An antibody Fv against a Caulobacteraceae phage tail assembly protein

The starting design is an antibody Fv set against a largely helical face of a phage tail assembly protein from Caulobacteraceae.

Target sequence: MTDTVFTTVEFEEGFKRGDETITKVQLRRPMAGELRGLSTMDVIRQEYAAIEKLTPRISMPALTIADVANLSAPDFLELGNAIADFFMSRQSREKAGL

Starting design: VH: QVQLQQSGAELVKPGASVKLSCKASGYTSTFNFIYWVKQRPGQGLEWIGEILLQLDTTNFNEKFKSKATLTVDKSSSTAYMQLSSLTSEDSAVYYCTRRRDYFYWGQGTLVTVSA VL: DIQMTQSPASLSVSVGETVTITCRASENVYLQLAWYQQKQGKSPQLLVYAVYILKDGVPSRFSGSGSGTQYSLKINSLQSEDFGSYYCQHRFSGRLTFGGGTKLEIK

The predicted pose of the binder on its target:
């Protein structure tokens, strides 16, 4: 079994790419380079600016900053949850029960 | 799911300290930020501070920095808030709350400061 | 710090009426706003999160709306169990901000 390297986010409303509406986006586990200039705590808290900056670096198809800014509130929440889940350590899950 | 169980009511004298607990139970797959909130009788909700159970990292409302101390026992998944130098202004219900998609709340702990 | 100004502070209405409670933020909260109901002697109970997502089990007579700095909670066709206090809430950089509350009373 591998740790989560990719995850799929299903958007309710999604975003436009040409004539299509994209409702499924794959996210890659962020590496140190993608976290450059970001506060890890702000990412874990799902702060707007942190999610807005990180998403273009790890999404397939790549969302632009404008795409993130125009997501519906529920879609942004789902995106943030998926990103934050990459930071859940094995040790934290086993100890917390939280 | 995740539940927050808070310690029982406290009756304390002015000048004393009190330590309140908030035990998180149930399984979770994400980081666990515990927030503490104060509510005086007949008044609104006021944020005290935040602690991340996994890393002991804290963040405080400036108003409460000298009043409240937040700690955690990682082995029991229990967050603690100690209130020092108690006065009648500290008489309130104190809640702990945790966020995933939205906030889950403990049942509250009544603290009464009486001479 | 973001300030949340909630209005009205209290409201006296009859069962069956429609109520709107508003919350104004001092700056954009980027659609990250929740609404709570609190019955006397109980902890706050979530009604709506992310502006307009109803928590499971919340009746459809409740709805949230808004954007930017202006947000509303609407209660259609009030029921007797809807009386109590209501609060809006936002979180930024680990800080929780609450509106001042709205006490909803039976007329």
């Amino acid at each position: 079994m591998t740790d989560t390297v990719f995850t799929t986010v299903e958007f309710e409303e999604g975003f436009k790419r040409g004539d299509e509406t994209i409702t499924k986006v794959q996210l890659r586990r962020p590496m140190a380079g993608e976290l450059r200039g970001l506060s890890t705590m702000d990412v874990i808290r799902q702060e707007y600016a942190a999610i807005e900056k990180l998403t273009p670096r790890i999404s397939m198809p790549a969302l632009t900053i404008a795409d993130v800014a125009n997501l519906s509130a529920p879609d942004f929440l789902e995106l943030g949850n998926a990103i934050a889940d990459f930071f859940m350590s094995r040790q934290s899950r086993e100890k917390a029960g939280l | 799911q995740v539940q927050l169980q808070q310690s029982g009511a406290e009756l304390v004298k002015p000048g004393a300290s009190v330590k309140l607990s908030c035990k998180a139970s149930g399984y979770t797959s994400t980081f666990n930020f515990i927030y503490w909130v104060k509510q005086r009788p007949g008044q609104g909700l006021e944020w005290i501070g935040e602690i991340l159970l996994q890393l002991d990292t804290t963040n405080f409302n400036e108003k409460f920095k000298s009043k409240a101390t937040l700690t955690v026992d990682k082995s029991s998944s229990t967050a603690y808030m100690q209130l020092s130098s108690l006065t009648s202004e500290d008489s309130a219900v104190y809640y702990c709350t945790r966020r995933r998609d939205y906030f889950y709340w403990g049942q509250g702990t009544l603290v009464t400061v009486s001479a | 710090d973001i300030q949340m100004t909630q209005s009205p502070a209290s409201l006296s209405v009859s069962v069956g009426e429609t109520v709107t409670i508003t919350c104004r933020a001092s700056e954009n909260v980027y659609l990250q706003l929740a609404w709570y109901q609190q019955k006397q002697g109980k902890s706050p109970q979530l009604l709506v999160y992310a502006v307009y997502i109803l928590k499971d089990g919340v009746p459809s007579r409740f709805s949230g709306s808004g954007s930017g700095t202006q947000y509303s909670l609407k209660i259609n066709s009030l029921q007797s169990e809807d009386f109590g206090s209501y609060y809006c809430q936002h979180r930024f950089s680990g800080r929780l901000t609450f509106g001042g509350g709205t006490k909803l009373e039976i007329k």

Numbering is sequential along each chain. Binder residues are marked heavy or light, and unmarked residues are the target's. All structures and outcomes are predictions, with no experiment behind them.

Heavy F31 lies against the nonpolar I44, F87 and M88, and heavy F33 against M41, I44 and R45. Heavy E50 forms a salt bridge with R45. The light chain covers Y48, A73, P74 and L77, and reaches E47 through light R91 and light S93. This design is the first parent sequence.

Heavy F33->G and light Y30->N, within the binding region, are predicted to disfavor binding. The candidate has no reliable pose. Both mutations remove an aromatic ring, one from M41, I44 and R45 and the other from Y48, so lost packing is a likely cause.

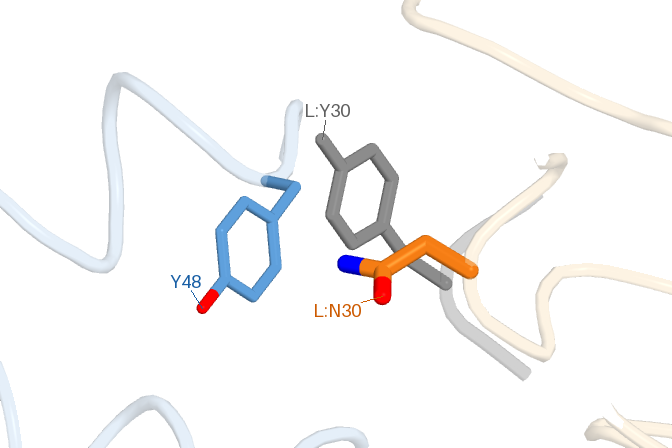
Light Y30->N by target Y48, overlaid on the parent pose, with the old side chain gray, the new one orange and target residues blue. Only one of the repeated predictions is pictured each time, with dashes for its possible hydrogen bonds; the text follows the consensus of the predictions, so the two can differ.

Assuming the binder acquires heavy F31->L and light A50->I, the modelled complex is much less stable. Its arrangement is uncertain. Leucine offers the I44, F87 and M88 patch less surface than phenylalanine, while isoleucine adds bulk where light A50 only grazes A73.

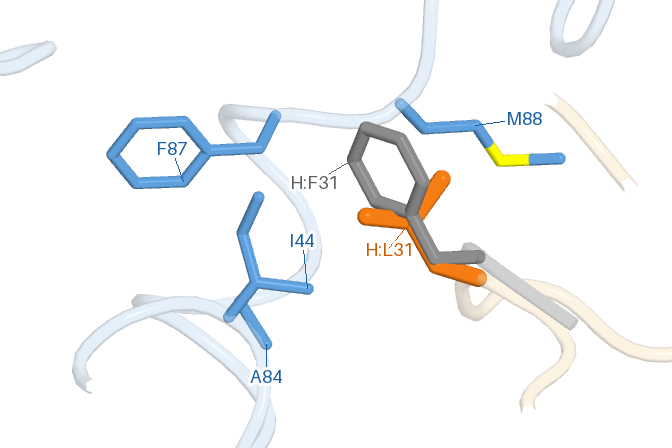
Heavy F31->L with target I44, A84, F87 and M88.

Versus the parent sequence, heavy N32->D with light Y49->F is predicted to bind worse. No dependable pose emerges. Heavy N32 has no lasting target contact, and phenylalanine keeps the ring that light Y49 lays on L77, so the old contacts do not explain the decline.

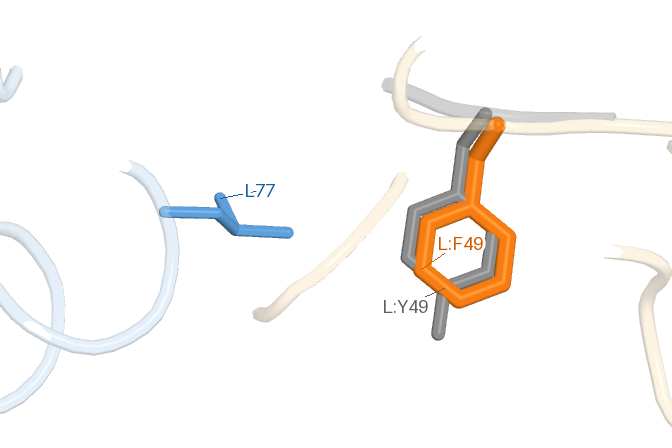
Light Y49->F by target L77, overlaid on the parent pose.

Heavy F31->Y and light Y52->I disfavor binding in the prediction. The pose is again unresolved. The first mutation brings a hydroxyl to a nonpolar patch, and the second removes a tyrosine that lies on A73 and P74 and hydrogen-bonds to the A73 backbone.

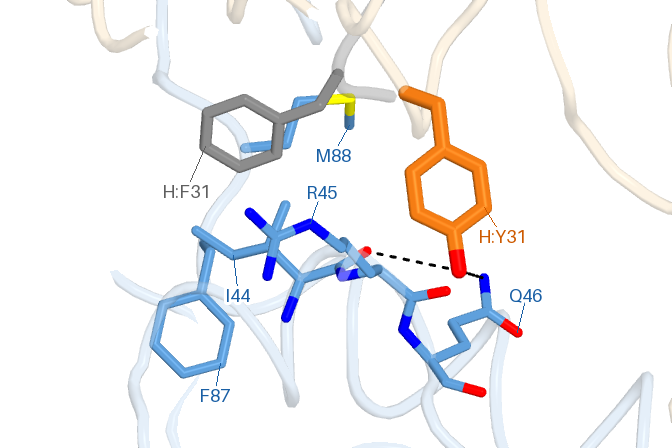
Heavy F31->Y with target I44, R45, Q46, F87 and M88.

With heavy N32->Y and light R91->E, the complex is expected to be far less stable. It cannot be placed with confidence. Light R91 touches the like-charged R45 but forms a salt bridge with E47, which glutamate would plausibly repel. The added bulk at heavy 32 may also contribute.

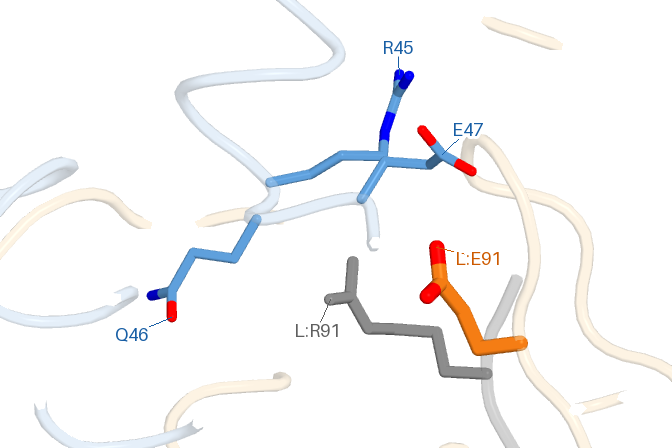
Light R91->E with target R45, Q46 and E47.

Compared with the parent sequence, light L31->Q with light L33->F is predicted to bind better. The new residues hardly explain it: light Q31 only brushes L71 and A73, and light 33 still has no regular target contact. The interface seems instead to shift. Light A50 settles on A73 and P74 and heavy L55 on R93, while heavy F33 and heavy L52 leave M41 and light Y52 loses its bond to A73. This candidate becomes the parent sequence.

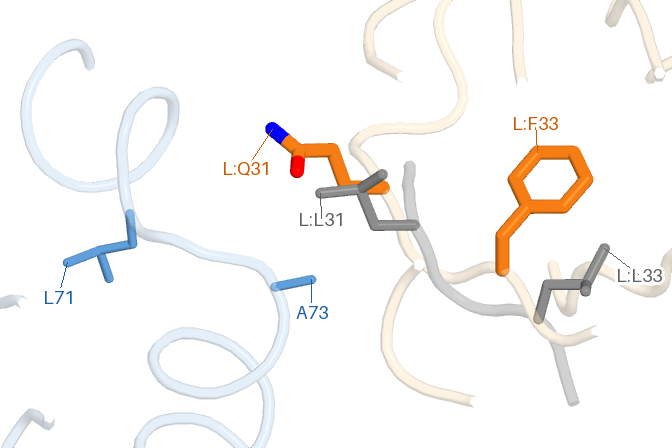
Light L31->Q and light L33->F with target L71 and A73.

Heavy T57->Y and heavy F103->D are predicted to favor binding. Threonine at heavy 57 scarcely reaches M41, whereas tyrosine lies against M41 and R45 and hydrogen-bonds to R45. A ring with a polar tip suits methionine and arginine, which both offer long stretches to pack on. Heavy 103 makes no lasting contact either way, so its share is unclear. Both mutations are carried forward.

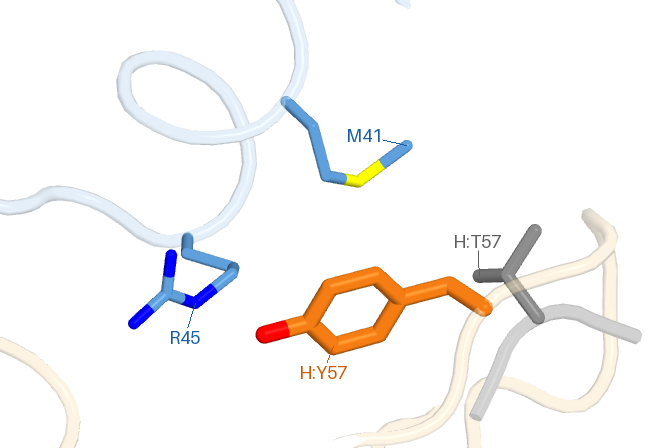
Heavy T57->Y with target M41 and R45.

If the binder takes on heavy F31->I and heavy R100->Y, the computed complex is much less stable. Isoleucine keeps M88 and meets Q91, but gives up I44 and F87. In the parent sequence, heavy R100 packs against and hydrogen-bonds to N81 and forms a salt bridge with D85. Tyrosine does none of this and merely grazes Q46.

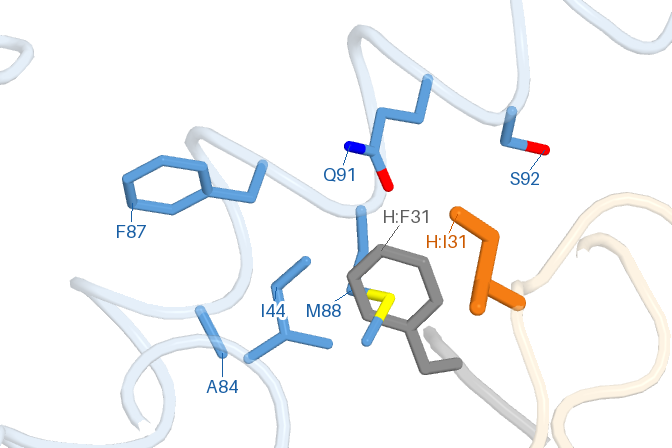
Heavy F31->I with target I44, A84, F87, M88, Q91 and S92.

Against the parent sequence, heavy D103->F with light F92->R is expected to bind worse. Light F92 rests on Y48, while arginine leaves that ring and only skims E47. Light Q32 also loses F76. Lost aromatic packing may be responsible, though the return to phenylalanine at heavy 103 could matter indirectly.

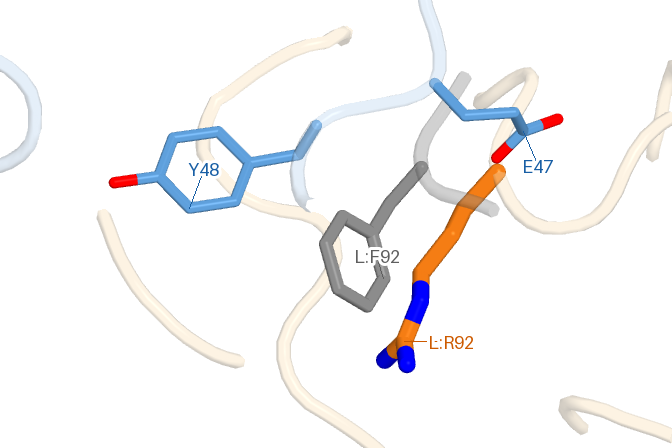
Light F92->R with target E47 and Y48.

Heavy L55->I and light Y52->W strongly disfavor predicted binding. No trustworthy pose results. In the parent sequence, heavy L55 rests on R93, and light Y52 lies on P74 and hydrogen-bonds to E13. Isoleucine branches nearer the backbone and tryptophan is larger and lacks the hydroxyl, so either may fit poorly.

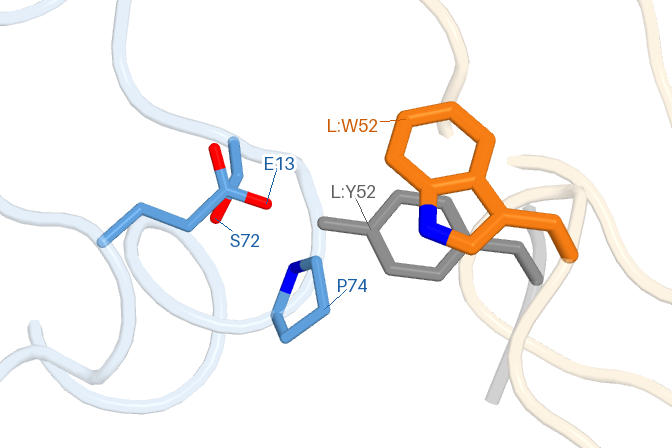
Light Y52->W with target E13, S72 and P74.

Given heavy F33->W and heavy R100->W, the modelled complex is far less stable. Its geometry is undetermined. Tryptophan may crowd I44 and R45 at heavy 33, and at heavy 100 it has no charge to pair with D85.

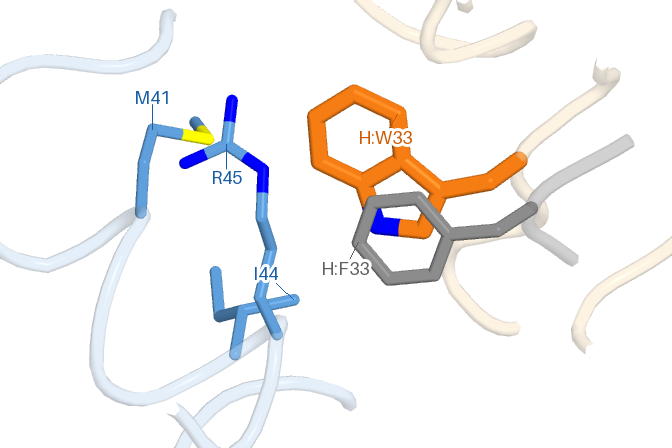
Heavy F33->W with target M41, I44 and R45.

Versus the parent sequence, heavy T30->K with heavy N59->R binds worse in the prediction. Both old residues touch the target only faintly. The lysine now packs on M88, and the arginine lies on R45 and forms a salt bridge with E47. That puts two positive charges side by side, which, with heavy L55 leaving R93, may outweigh the gains.

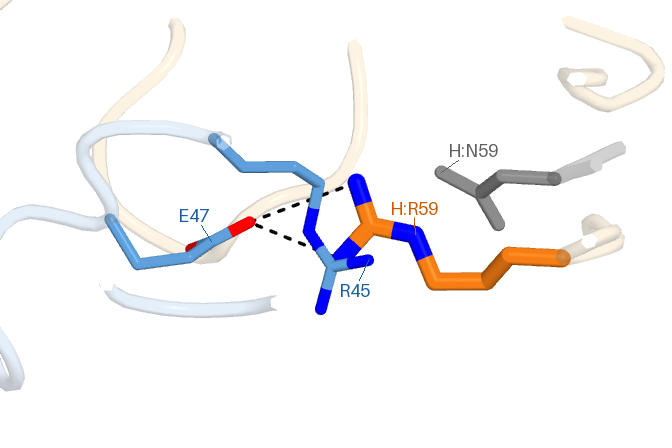
Heavy N59->R with target R45 and E47.

Heavy L55->I and light Y52->E are computed to disfavor binding heavily. Neither new residue keeps a regular target contact, so the interactions with R93, P74 and E13 disappear. Glutamate is a poor partner for the acidic E13. Since heavy L55->I again comes with a change at light 52, the two effects cannot be separated.

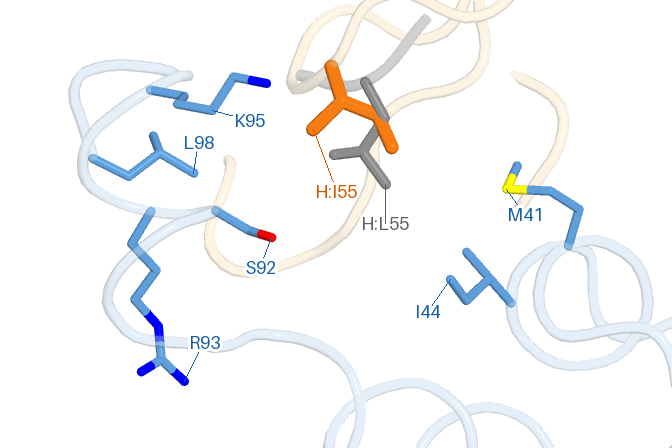
Heavy L55->I with target M41, I44, S92, R93, K95 and L98.

Should the binder acquire light Y49->H and light S93->K, the predicted complex is much less stable. Lysine makes a backbone hydrogen bond to E47, which serine in this parent sequence only grazes. However, the smaller, more polar histidine nearly loses L77, and heavy R100 loses its hydrogen bond to N81. These losses probably dominate.

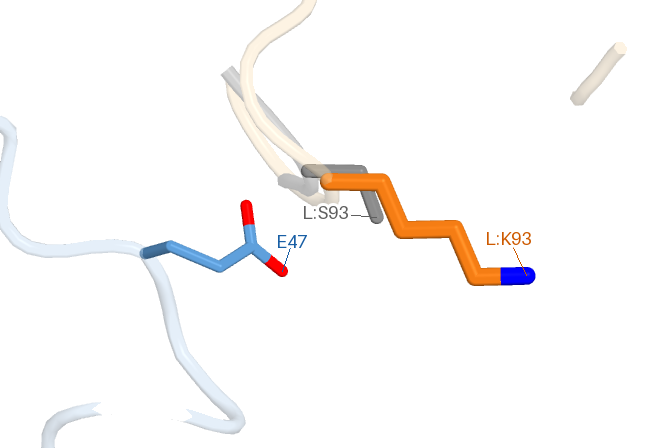
Light S93->K with target E47.

Relative to the parent sequence, heavy F31->W with light Y52->N is predicted to bind far worse. Tryptophan keeps I44, F87 and M88, and adds packing and a hydrogen bond to the A84 backbone. Asparagine loses E13 and hardly reaches P74, and heavy L55 leaves R93. The contacts point toward light 52 as the cause, without clearing the tryptophan.

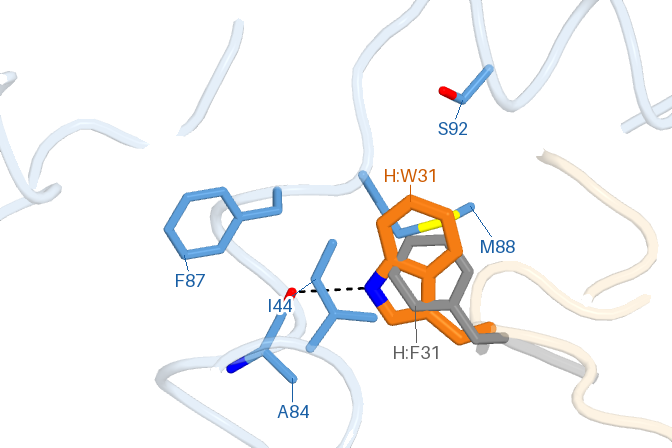
Heavy F31->W with target I44, A84, F87, M88 and S92.

Heavy Y57->W and light Y49->R are expected to disfavor binding strongly. Tryptophan still covers M41 and R45 but loses the hydrogen bond to R45. Arginine makes little contact with the nonpolar L77, and light A50 comes off P74. Both tyrosines appear better matched to their partners.

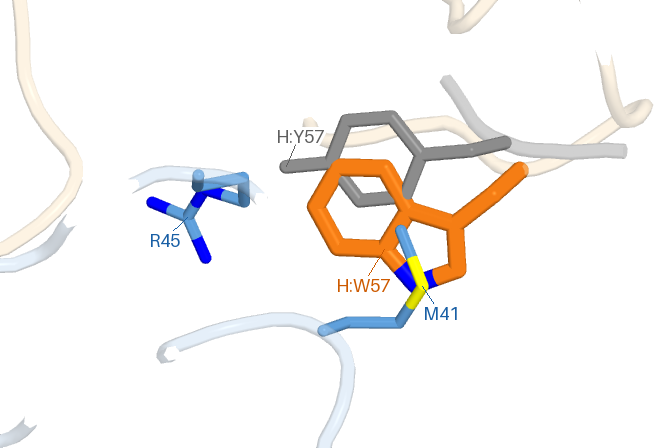
Heavy Y57->W with target M41 and R45.

Assuming the binder acquires light I53->V and light S93->N, the modelled complex is more stable. Valine preserves the packing on P74, and light N93 gains a backbone hydrogen bond to E47, although heavy E50 loses its salt bridge with R45. Lysine made the same backbone bond in a much poorer candidate, so that bond alone guarantees nothing. This candidate becomes the parent sequence.

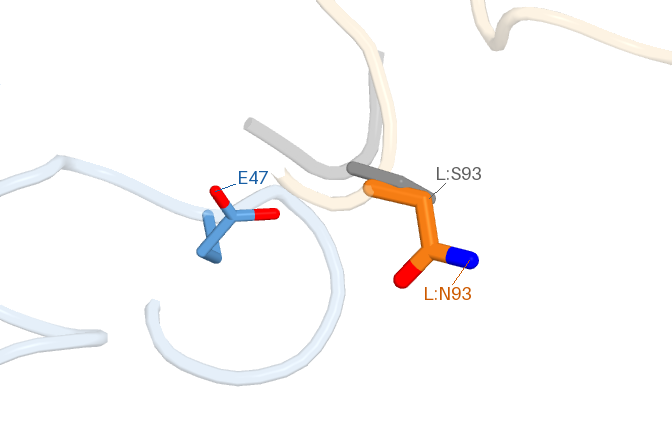
Light S93->N with target E47.

Versus the parent sequence, heavy L55->F with light V53->I is predicted to bind worse. Heavy L55 now only brushes M41 and I44, and phenylalanine makes no lasting contact. Light 53 packs on P74 with either side chain. These small differences do not explain the result.

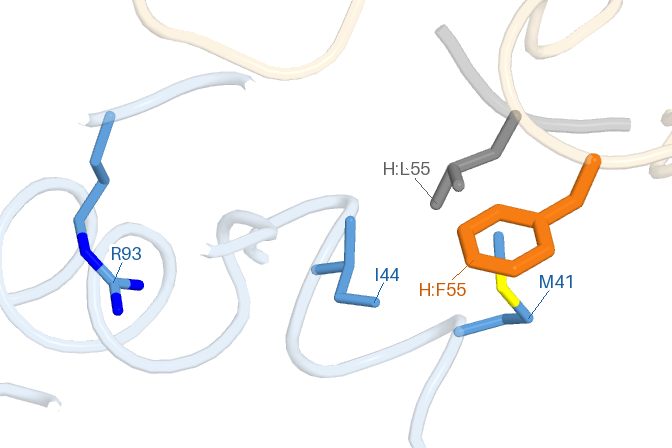
Heavy L55->F with target M41, I44 and R93.

The best design overall carries heavy T57->Y and F103->D, with light L31->Q, L33->F, I53->V and S93->N. It has a confidently modelled interface and is predicted to bind far better than the starting design.

Final design: VH: QVQLQQSGAELVKPGASVKLSCKASGYTSTFNFIYWVKQRPGQGLEWIGEILLQLDYTNFNEKFKSKATLTVDKSSSTAYMQLSSLTSEDSAVYYCTRRRDYDYWGQGTLVTVSA VL: DIQMTQSPASLSVSVGETVTITCRASENVYQQFAWYQQKQGKSPQLLVYAVYVLKDGVPSRFSGSGSGTQYSLKINSLQSEDFGSYYCQHRFNGRLTFGGGTKLEIK

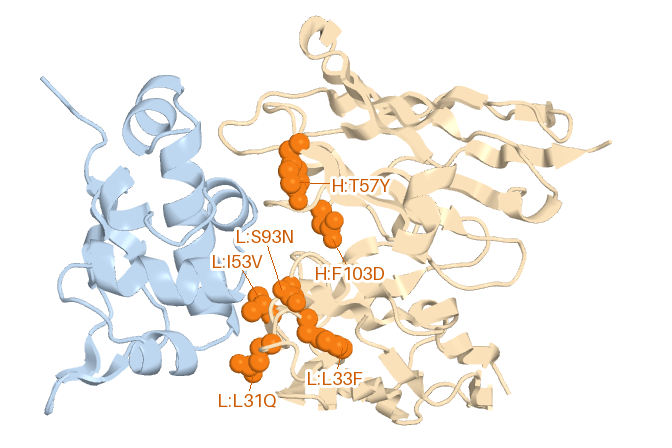
The whole final complex, with the target pale blue, the binder pale orange and side chains that differ from the start as orange spheres.

The predictions favor aromatic cover across this target, although paired mutations leave each preference an inference. Phenylalanine suits heavy 31, on I44, F87 and M88, and heavy 33, on I44 and R45. Tyrosine at heavy 57 spans M41 and R45 and adds a hydrogen bond. Light Y30 and light F92 cover Y48, light Y49 covers L77, and light Y52 joins P74 to E13. Compact nonpolar side chains at light 50, 51 and 53 fit A73 and P74.

Among polar contacts, the predictions favor arginine at heavy 100, facing N81 and D85, and backbone hydrogen bonds from light N93 and light G94 to E47. They discourage acidic residues near E13 or E47, an added positive charge beside R45, and the replacement of packed rings with small or polar side chains. Extra bulk is no safer, since every candidate that introduces tryptophan is predicted to bind far worse.